# Substitutions in a minibinder against a bacterial WG repeat-containing protein

The target was a bacterial WG repeat-containing protein.

Target sequence: MLNEITLIMAKKDDLWGVINLKGETVVNFEFKEVTVHEDFDLIQVENESGVGFYDTNGKKLVPCSYKDSKRPFGYNHIPVLNEFWGLIDRNGNYIIKDNYLDIEGFINRNMIFLKNVEKKWGAVNVNLNLIIPFVYDDIRIVW

Starting binder sequence: MKKYIEKDGALDFEYDEDLEYISATNSDNIPLVLNPDGQLAILFADDKISDEEFDEIAAKGRELLKELQ

Modelled complex:
Amino acid sequence: MLNEITLIMAKKDDLWGVINLKGETVVNFEFKEVTVHEDFDLIQVENESGVGFYDTNGKKLVPCSYKDSKRPFGYNHIPVLNEFWGLIDRNGNYIIKDNYLDIEGFINRNMIFLKNVEKKWGAVNVNLNLIIPFVYDDIRIVW
Amino acid sequence: MKKYIEKDGALDFEYDEDLEYISATNSDNIPLVLNPDGQLAILFADDKISDEEFDEIAAKGRELLKELQ
């Protein structure tokens, strides 16, 4: 129903926010950076405390606390960095604990690529079933 | 589960019905995975794969995915 809503990233007084096509504020102008992932119903925000997430209706999903993130791998698959990379859902619950040096994933697919602390790449599904053993030094992905 | 499909040159191709991807390995055990959306990953150990080899393997994998659907 709401897939037709188009969001506009906007900056006011050197702070970023998000407005809709009617000019209504969806995310307040209080962030040093915002990134809209409308295809995943996510708005990434960043303040002094770190990276957090809203939905495209302006509901706060995850408070700002992470050091970094990447493009989501799906509606409910959000890569986040603290000391290490992990994967969270839209409620901020870890699907994959933050134990990895790096993370990548297929978009809207059940395959997550992880670099472990031994600097080896492998792949798992979101239930942590092993798909590719952690024995590879590098990875090349095309989406 | 994984099913062996065929050997094409030095490559062994398998299809995973549950995860919907084709995997390919050559004699150097370089896994390549490809799904029906055309997303592709190669994992490798110090060995490099040329862009041409990458494209040829991906093209074969896409062909096999099409035949399985």
């Amino acid at each position: 129903m709401l897939n037709e809503i188009t969001l506009i990233m906007a900056k006011k007084d050197d702070l970023w926010g998000v407005i809709n096509l009617k000019g209504e504020t969806v995310v307040n102008f209080e962030f040093k950076e915002v990134t809209v992932h409308e295809d995943f119903d996510l708005i990434q925000v960043e303040n002094e405390s770190g990276v957090g997430f809203y939905d495209t209706n302006g509901k706060k999903l995850v408070p700002c606390s992470y050091k970094d993130s990447k493009r989501p791998f799906g509606y409910n698959h959000i890569p986040v960095l603290n000391e290490f990379w992990g994967l969270i859902d839209r409620n901020g619950n870890y699907i994959i604990k933050d134990n990895y040096l790096d993370i990548e994933g297929f978009i809207n697919r059940n395959m997550i690529f992880l670099k472990n602390v031994e600097k080896k790449w492998g792949a798992v599904n979101v239930n942590l079933n092993l798909i590719i053993p952690f024995v590879y030094d590098d990875i090349r992905i095309v989406w | 589960m994984k099913k062996y499909i065929e050997k094409d040159g030095a490559l062994d191709f398998e299809y995973d019905e549950d995860l919907e991807y084709i995997s390919a390995t050559n004699s150097d055990n370089i896994p390549l995975v490809l799904n029906p959306d055309g997303q592709l990953a190669i994992l490798f150990a110090d060995d490099k794969i040329s862009d041409e080899e990458f494209d040829e393997i991906a093209a074969k994998g896409r062909e096999l995915l099409k035949e399985l659907q």

None of these binders was made or assayed, so all structures and binding effects are computed predictions.

## Round 1: F44W

F44W made the starting design, the first parent, a far poorer predicted binder. In binder strand 5, F44 had formed backbone hydrogen bonds with target D137 and D138 while resting against D138 and I139. With tryptophan there, the binder could not be placed reliably on the target. The larger ring may have been hard to accommodate in this particular sequence, but there were no dependable contacts to confirm that.

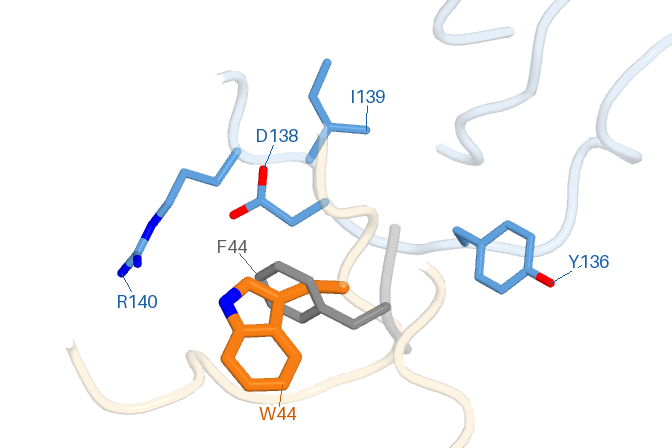
Binder F44W near target Y136, D138, I139 and R140, with the old side chain in gray, the new one in orange and target residues in blue. Only one of the repeated predictions is pictured each time, with dashes for its possible hydrogen bonds; the text follows the consensus of the predictions, so the two can differ.

## Round 2: N35E

Predicted affinity was lower with N35E. The asparagine, in binder strand 4, had lain against target R109, whereas the variant had no trustworthy binding mode. Glutamate might seem a natural partner for arginine, but binder E20 and D37 already formed salt bridges with R109, and a third carboxylate may have crowded them.

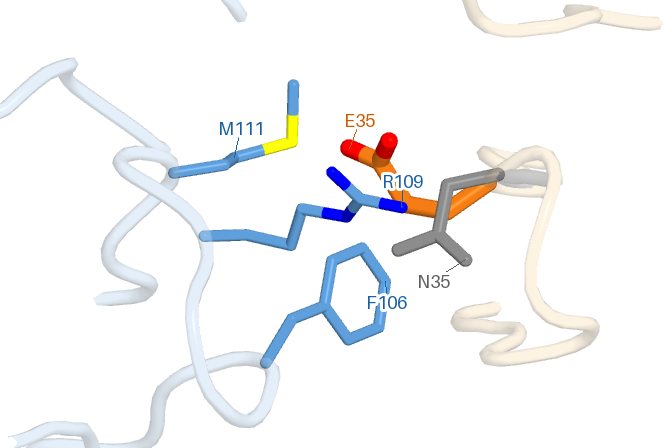
Binder N35E beside target F106, R109 and M111.

## Round 3: P31N

P31N was predicted to strengthen binding greatly, and the variant became the parent. Proline in binder strand 4 had contacted target Y136; asparagine kept that contact and also reached target I132. Proline lacks a backbone amide hydrogen and fits poorly in many strands, so its replacement may have steadied the binder's sheet as well as broadening the interface.

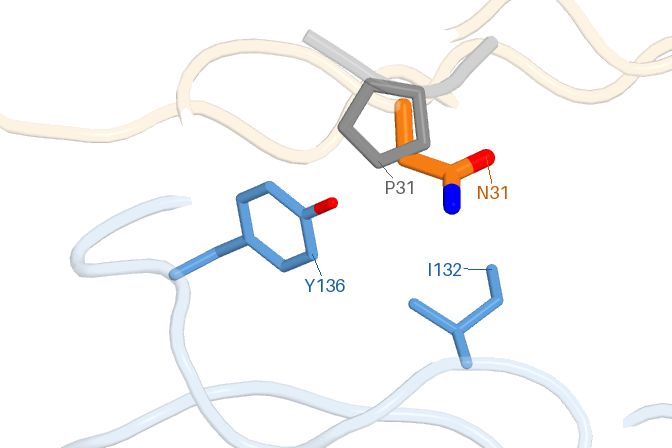
Binder P31N with target I132 and Y136.

## Round 4: A41S

With A41S, predicted binding was sharply reduced. Both alanine and serine, in binder strand 5, sat against target F106 and F113, but in the variant binder V33 lost touch with F113. A hydroxyl is costly to bury without a hydrogen-bond partner, which probably made serine a poor match for these nonpolar rings.

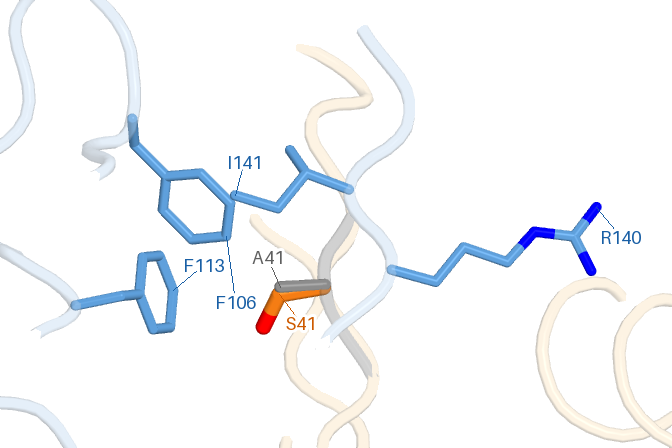
Binder A41S among target F106, F113, R140 and I141.

## Round 5: N29K

N29K gave a better predicted binder and was carried forward alongside P31N. This position in binder strand 4 only grazed target Y136, before and after, so direct contacts did not explain the gain. Lysine generally suits a strand better than asparagine does, and its charge might have eased repulsion between two acidic proteins, but both ideas remained conjecture.

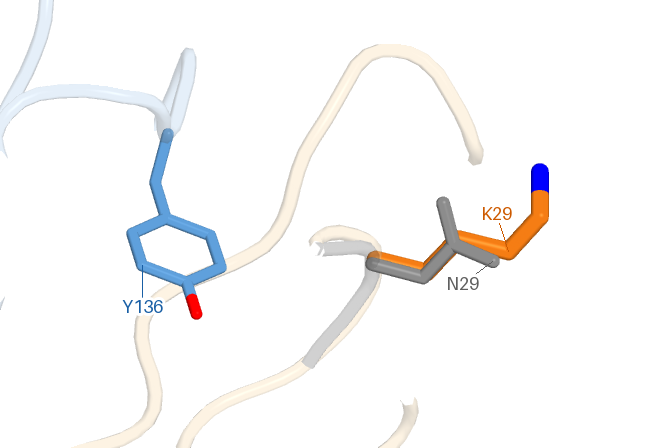
Binder N29K near target Y136.

## Round 6: I42Q+F54N

Together, I42Q+F54N were predicted to impair binding severely. I42, in binder strand 5, had paired its backbone with target R140 and also leaned on that residue, while F54, in helix 1, covered target R140 and V142. No reliable complex emerged for the variant. The polar replacements probably removed nonpolar cover from the valine and the arginine's carbon chain, although this round could not divide the blame between them.

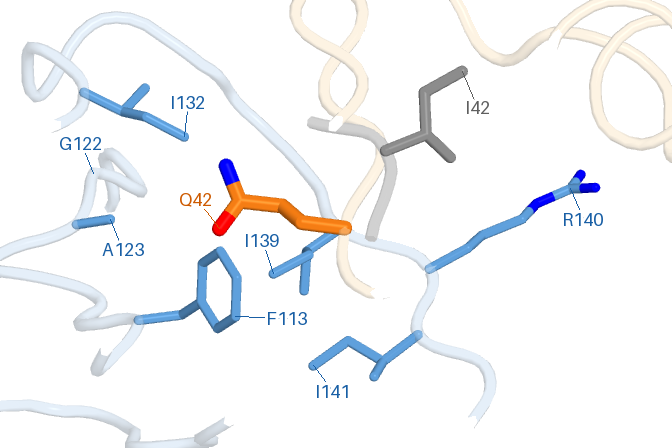
Binder I42Q, overlaid on the parent's pose, with target residues including F113, I139, R140 and I141.

## Round 7: Q39V

Q39V left predicted affinity much lower. The glutamine in binder strand 5 had touched target F106, I107 and W143 and made a hydrogen bond to the backbone of I107. Valine retained the aromatic neighbours but lost I107 altogether, as might be expected of a short side chain with no polar tip.

Binder V33 also parted from target F113. New contacts from binder N35 to target F106 and binder P36 to target R109 evidently did not compensate.

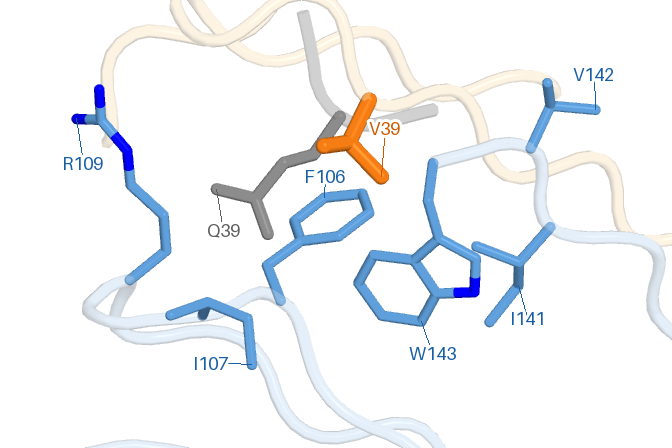
Binder Q39V with target residues including F106, I107, R109 and W143.

## Round 8: I42S

The I42S variant was a far poorer predicted binder. Isoleucine had provided both backbone pairing and close packing with target R140, while serine left the binder's placement uncertain. Because binder F54 was intact this time, a change at position 42 alone was enough to do the damage. Isoleucine's branched, nonpolar side chain favors a strand conformation and may have held the backbone ready for pairing.

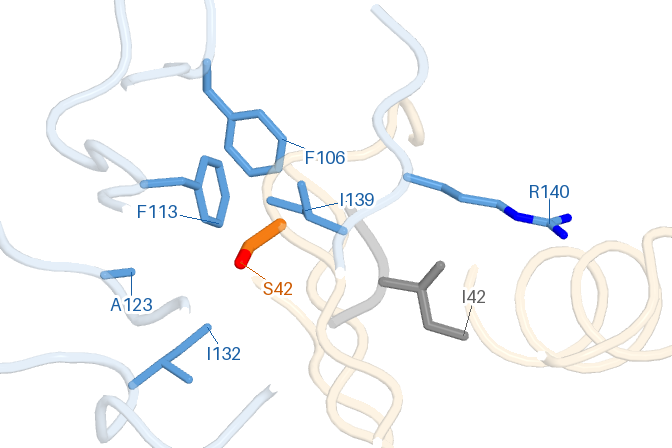
Binder I42S, overlaid on the parent's pose, with target residues including F106, F113, I139 and R140.

## Round 9: L40Y

L40Y was predicted to weaken binding greatly. Tyrosine preserved the backbone hydrogen bond from binder strand 5 to target V142 and added packing against it, and binder A41 gained a contact with target I139. However, binder D28, V33 and Q39 lost their packing against target V135, F113 and I107, respectively. The bulkier ring seemed to gain local contact at the price of disturbing the wider fit.

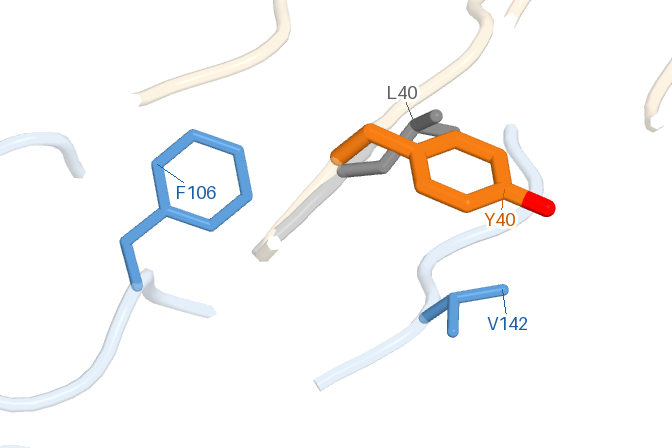
Binder L40Y beside target F106 and V142.

## Round 10: Q39Y+F44M

Predicted binding was heavily reduced by Q39Y+F44M. In the parent, binder Q39 had hydrogen-bonded to target I107, and binder F44 had lain against target D138 and I139. The variant's docking was too uncertain to interpret. Tyrosine probably could not reproduce glutamine's bonding geometry, and methionine lacked a flat ring, but neither effect was isolated.

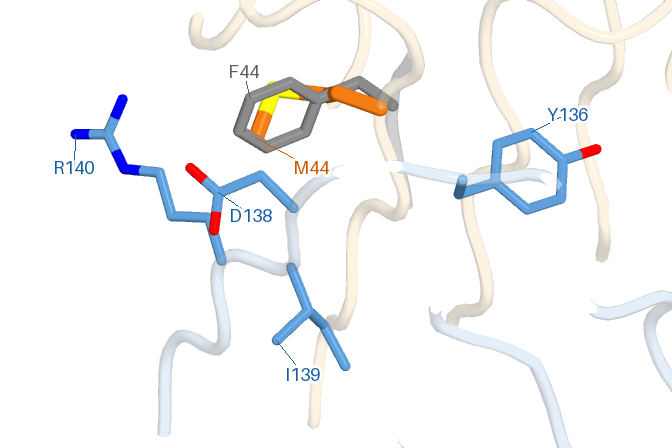
Binder F44M near target Y136, D138, I139 and R140.

## Round 11: F44K+A45K

F44K+A45K produced a poorer predicted binder. K44 kept the backbone bonds to target D137 and D138 but gave up the ring's packing against D138 and I139. Binder A45 had only brushed target Y136 and D137, whereas K45 settled against target V135.

Elsewhere, binder N31 gained a hydrogen bond to target Y136, and binder K48 and I49 engaged target D138. Meanwhile, binder Y21, D28 and I42 lost packing with target I131, V135 and R140, respectively. Lysines looked plausible near two target aspartates, yet neither formed a salt bridge, and the lost packing apparently outweighed the gains.

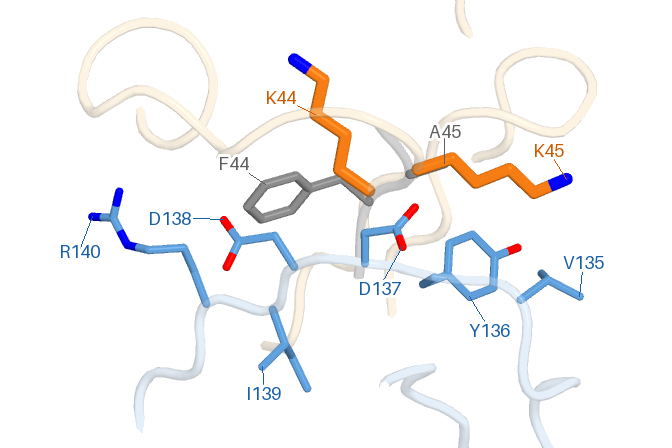
Binder F44K+A45K along target residues V135 through R140.

## Round 12: S27A

Predicted binding was essentially unchanged by S27A, and the parent was kept. The serine, in a binder loop, had made only glancing contact with target Y136, and alanine had no consistent partner on the target. The hydroxyl therefore seemed to contribute little.

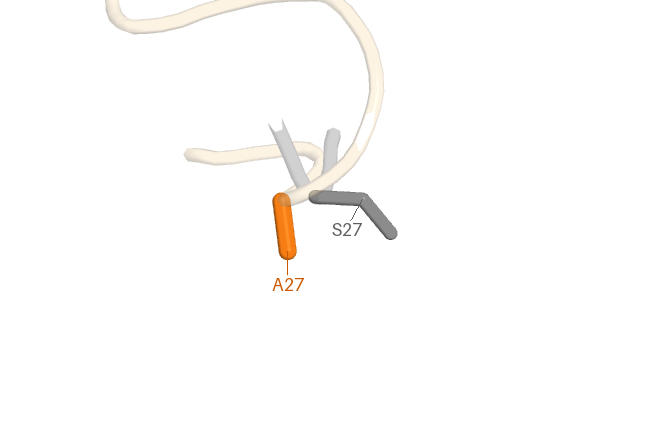
Binder S27A, with no target residue close enough to be drawn.

## Round 13: L43V

With L43V, predicted affinity was far lower. Leucine had reached from binder strand 5 into a largely hydrophobic pocket formed by target F113, W121, G122, I132, Y136 and I139. The valine variant found no convincing position on the target. Although also hydrophobic, valine is a carbon shorter and branches closer to the backbone, so it probably could not fill the pocket.

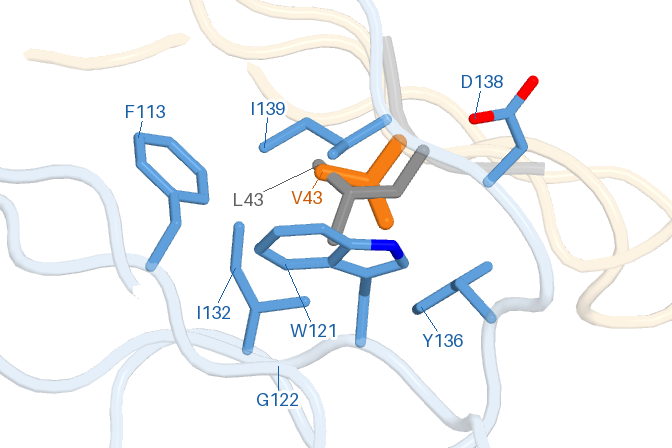
Binder L43V among target residues including F113, W121, I132, Y136 and I139.

## Round 14: S50G

S50G left predicted affinity about the same and was not carried forward. This binder loop serine had just skimmed target R140, and glycine made no persistent contact. As at binder position 27, trimming a side chain on the fringe of the interface appeared to cost little.

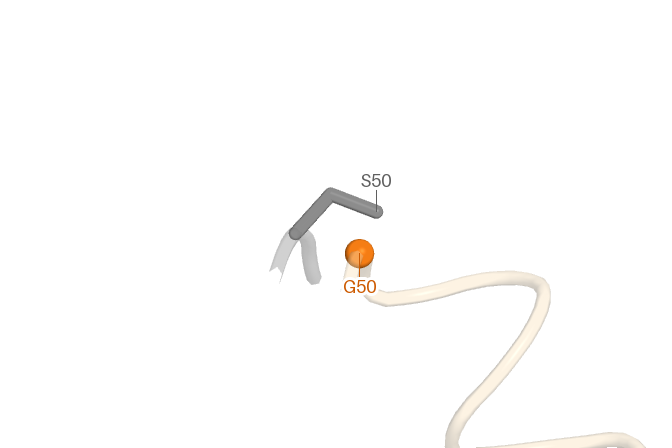
Binder S50G, with no target residue near enough to appear.

## Round 15: F13Y+F44W

F13Y+F44W was predicted to improve binding, and both substitutions entered the parent. Position 13, in binder strand 2, had no lasting contact with the target as either residue. W44 kept the backbone bonds to target D137 and D138 and the packing against D138 and I139, and its larger ring also reached target R140. Binder L43 lost its contact with target G122.

Tryptophan can lie favorably against arginine, but F44W alone had been strongly unfavorable in round 1. The difference could have come from F13Y, from the inherited P31N and N29K, or from a combination. Neither new substitution could be credited alone, and the effect of tryptophan appeared to depend on the surrounding sequence.

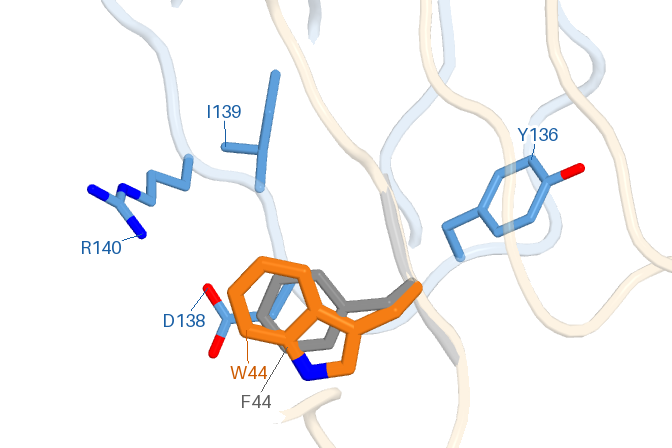
Binder F44W with target Y136, D138, I139 and R140.

## Round 16: N35R

N35R resulted in a much poorer predicted binder. Arginine kept asparagine's contact with target R109 and added one with target F106, but it put a positive charge next to that of R109. The salt bridge from binder E20 to R109 disappeared, and binder V33 lost target F113 and I132. Repulsion was a likely cause, though the loss with glutamate in round 2 suggested that this position also preferred a compact, neutral residue.

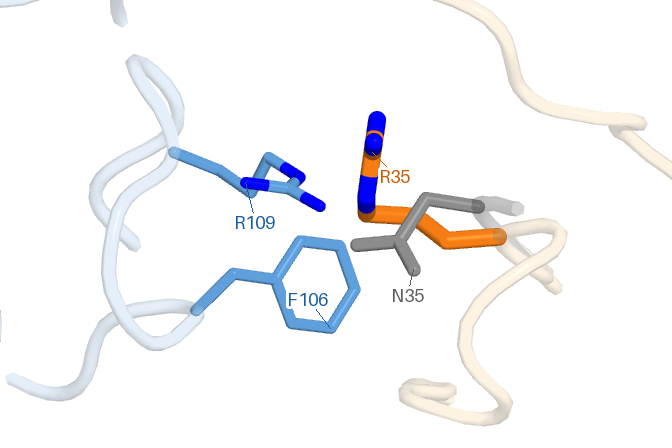
Binder N35R beside target F106 and R109.

## The final design: F13Y+N29K+P31N+F44W

The best design overall came from round 15. It was a far better predicted binder than the starting design, and its interface was modelled with confidence.

Final binder sequence: MKKYIEKDGALDYEYDEDLEYISATNSDKINLVLNPDGQLAILWADDKISDEEFDEIAAKGRELLKELQ

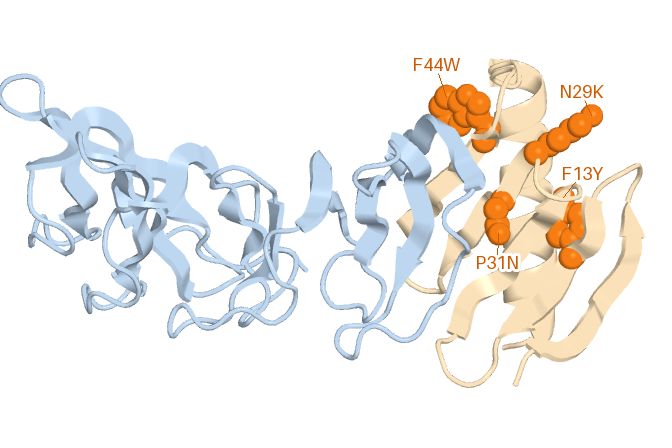
The whole final complex, with the target in pale blue, the binder in pale orange and the side chains changed by F13Y+N29K+P31N+F44W as orange spheres.

## What this target wanted from a binder

The predictions favored a binder strand paired with the target's strand from D137 to V142, through the backbones of binder residues 40, 42 and 44. Along the binder strand, they preferred glutamine at 39 to bond with target I107, leucine over tyrosine at 40, nonpolar alanine at 41, isoleucine at 42, and leucine at 43 to fill the hydrophobic pocket. An aromatic ring suited position 44, although tryptophan was favored only in company with Y13, K29 and N31.

On binder strand 4, the predictions favored asparagine over proline at 31 and lysine over asparagine at 29. They also favored keeping binder V33 against target F113, a contact lost in several of the poorest variants. Target R109 was best met by acidic binder E20 and D37 with neutral N35, while target R140 was served by a salt bridge from binder D51 and cover from I42, W44 and F54.

The predictions argued against either charge at binder position 35, polar replacements at 41 or 42, a shorter side chain at 43, and bulk that gained a local contact while disrupting others. Trimming the peripheral binder serines at 27 and 50 made little difference to predicted binding.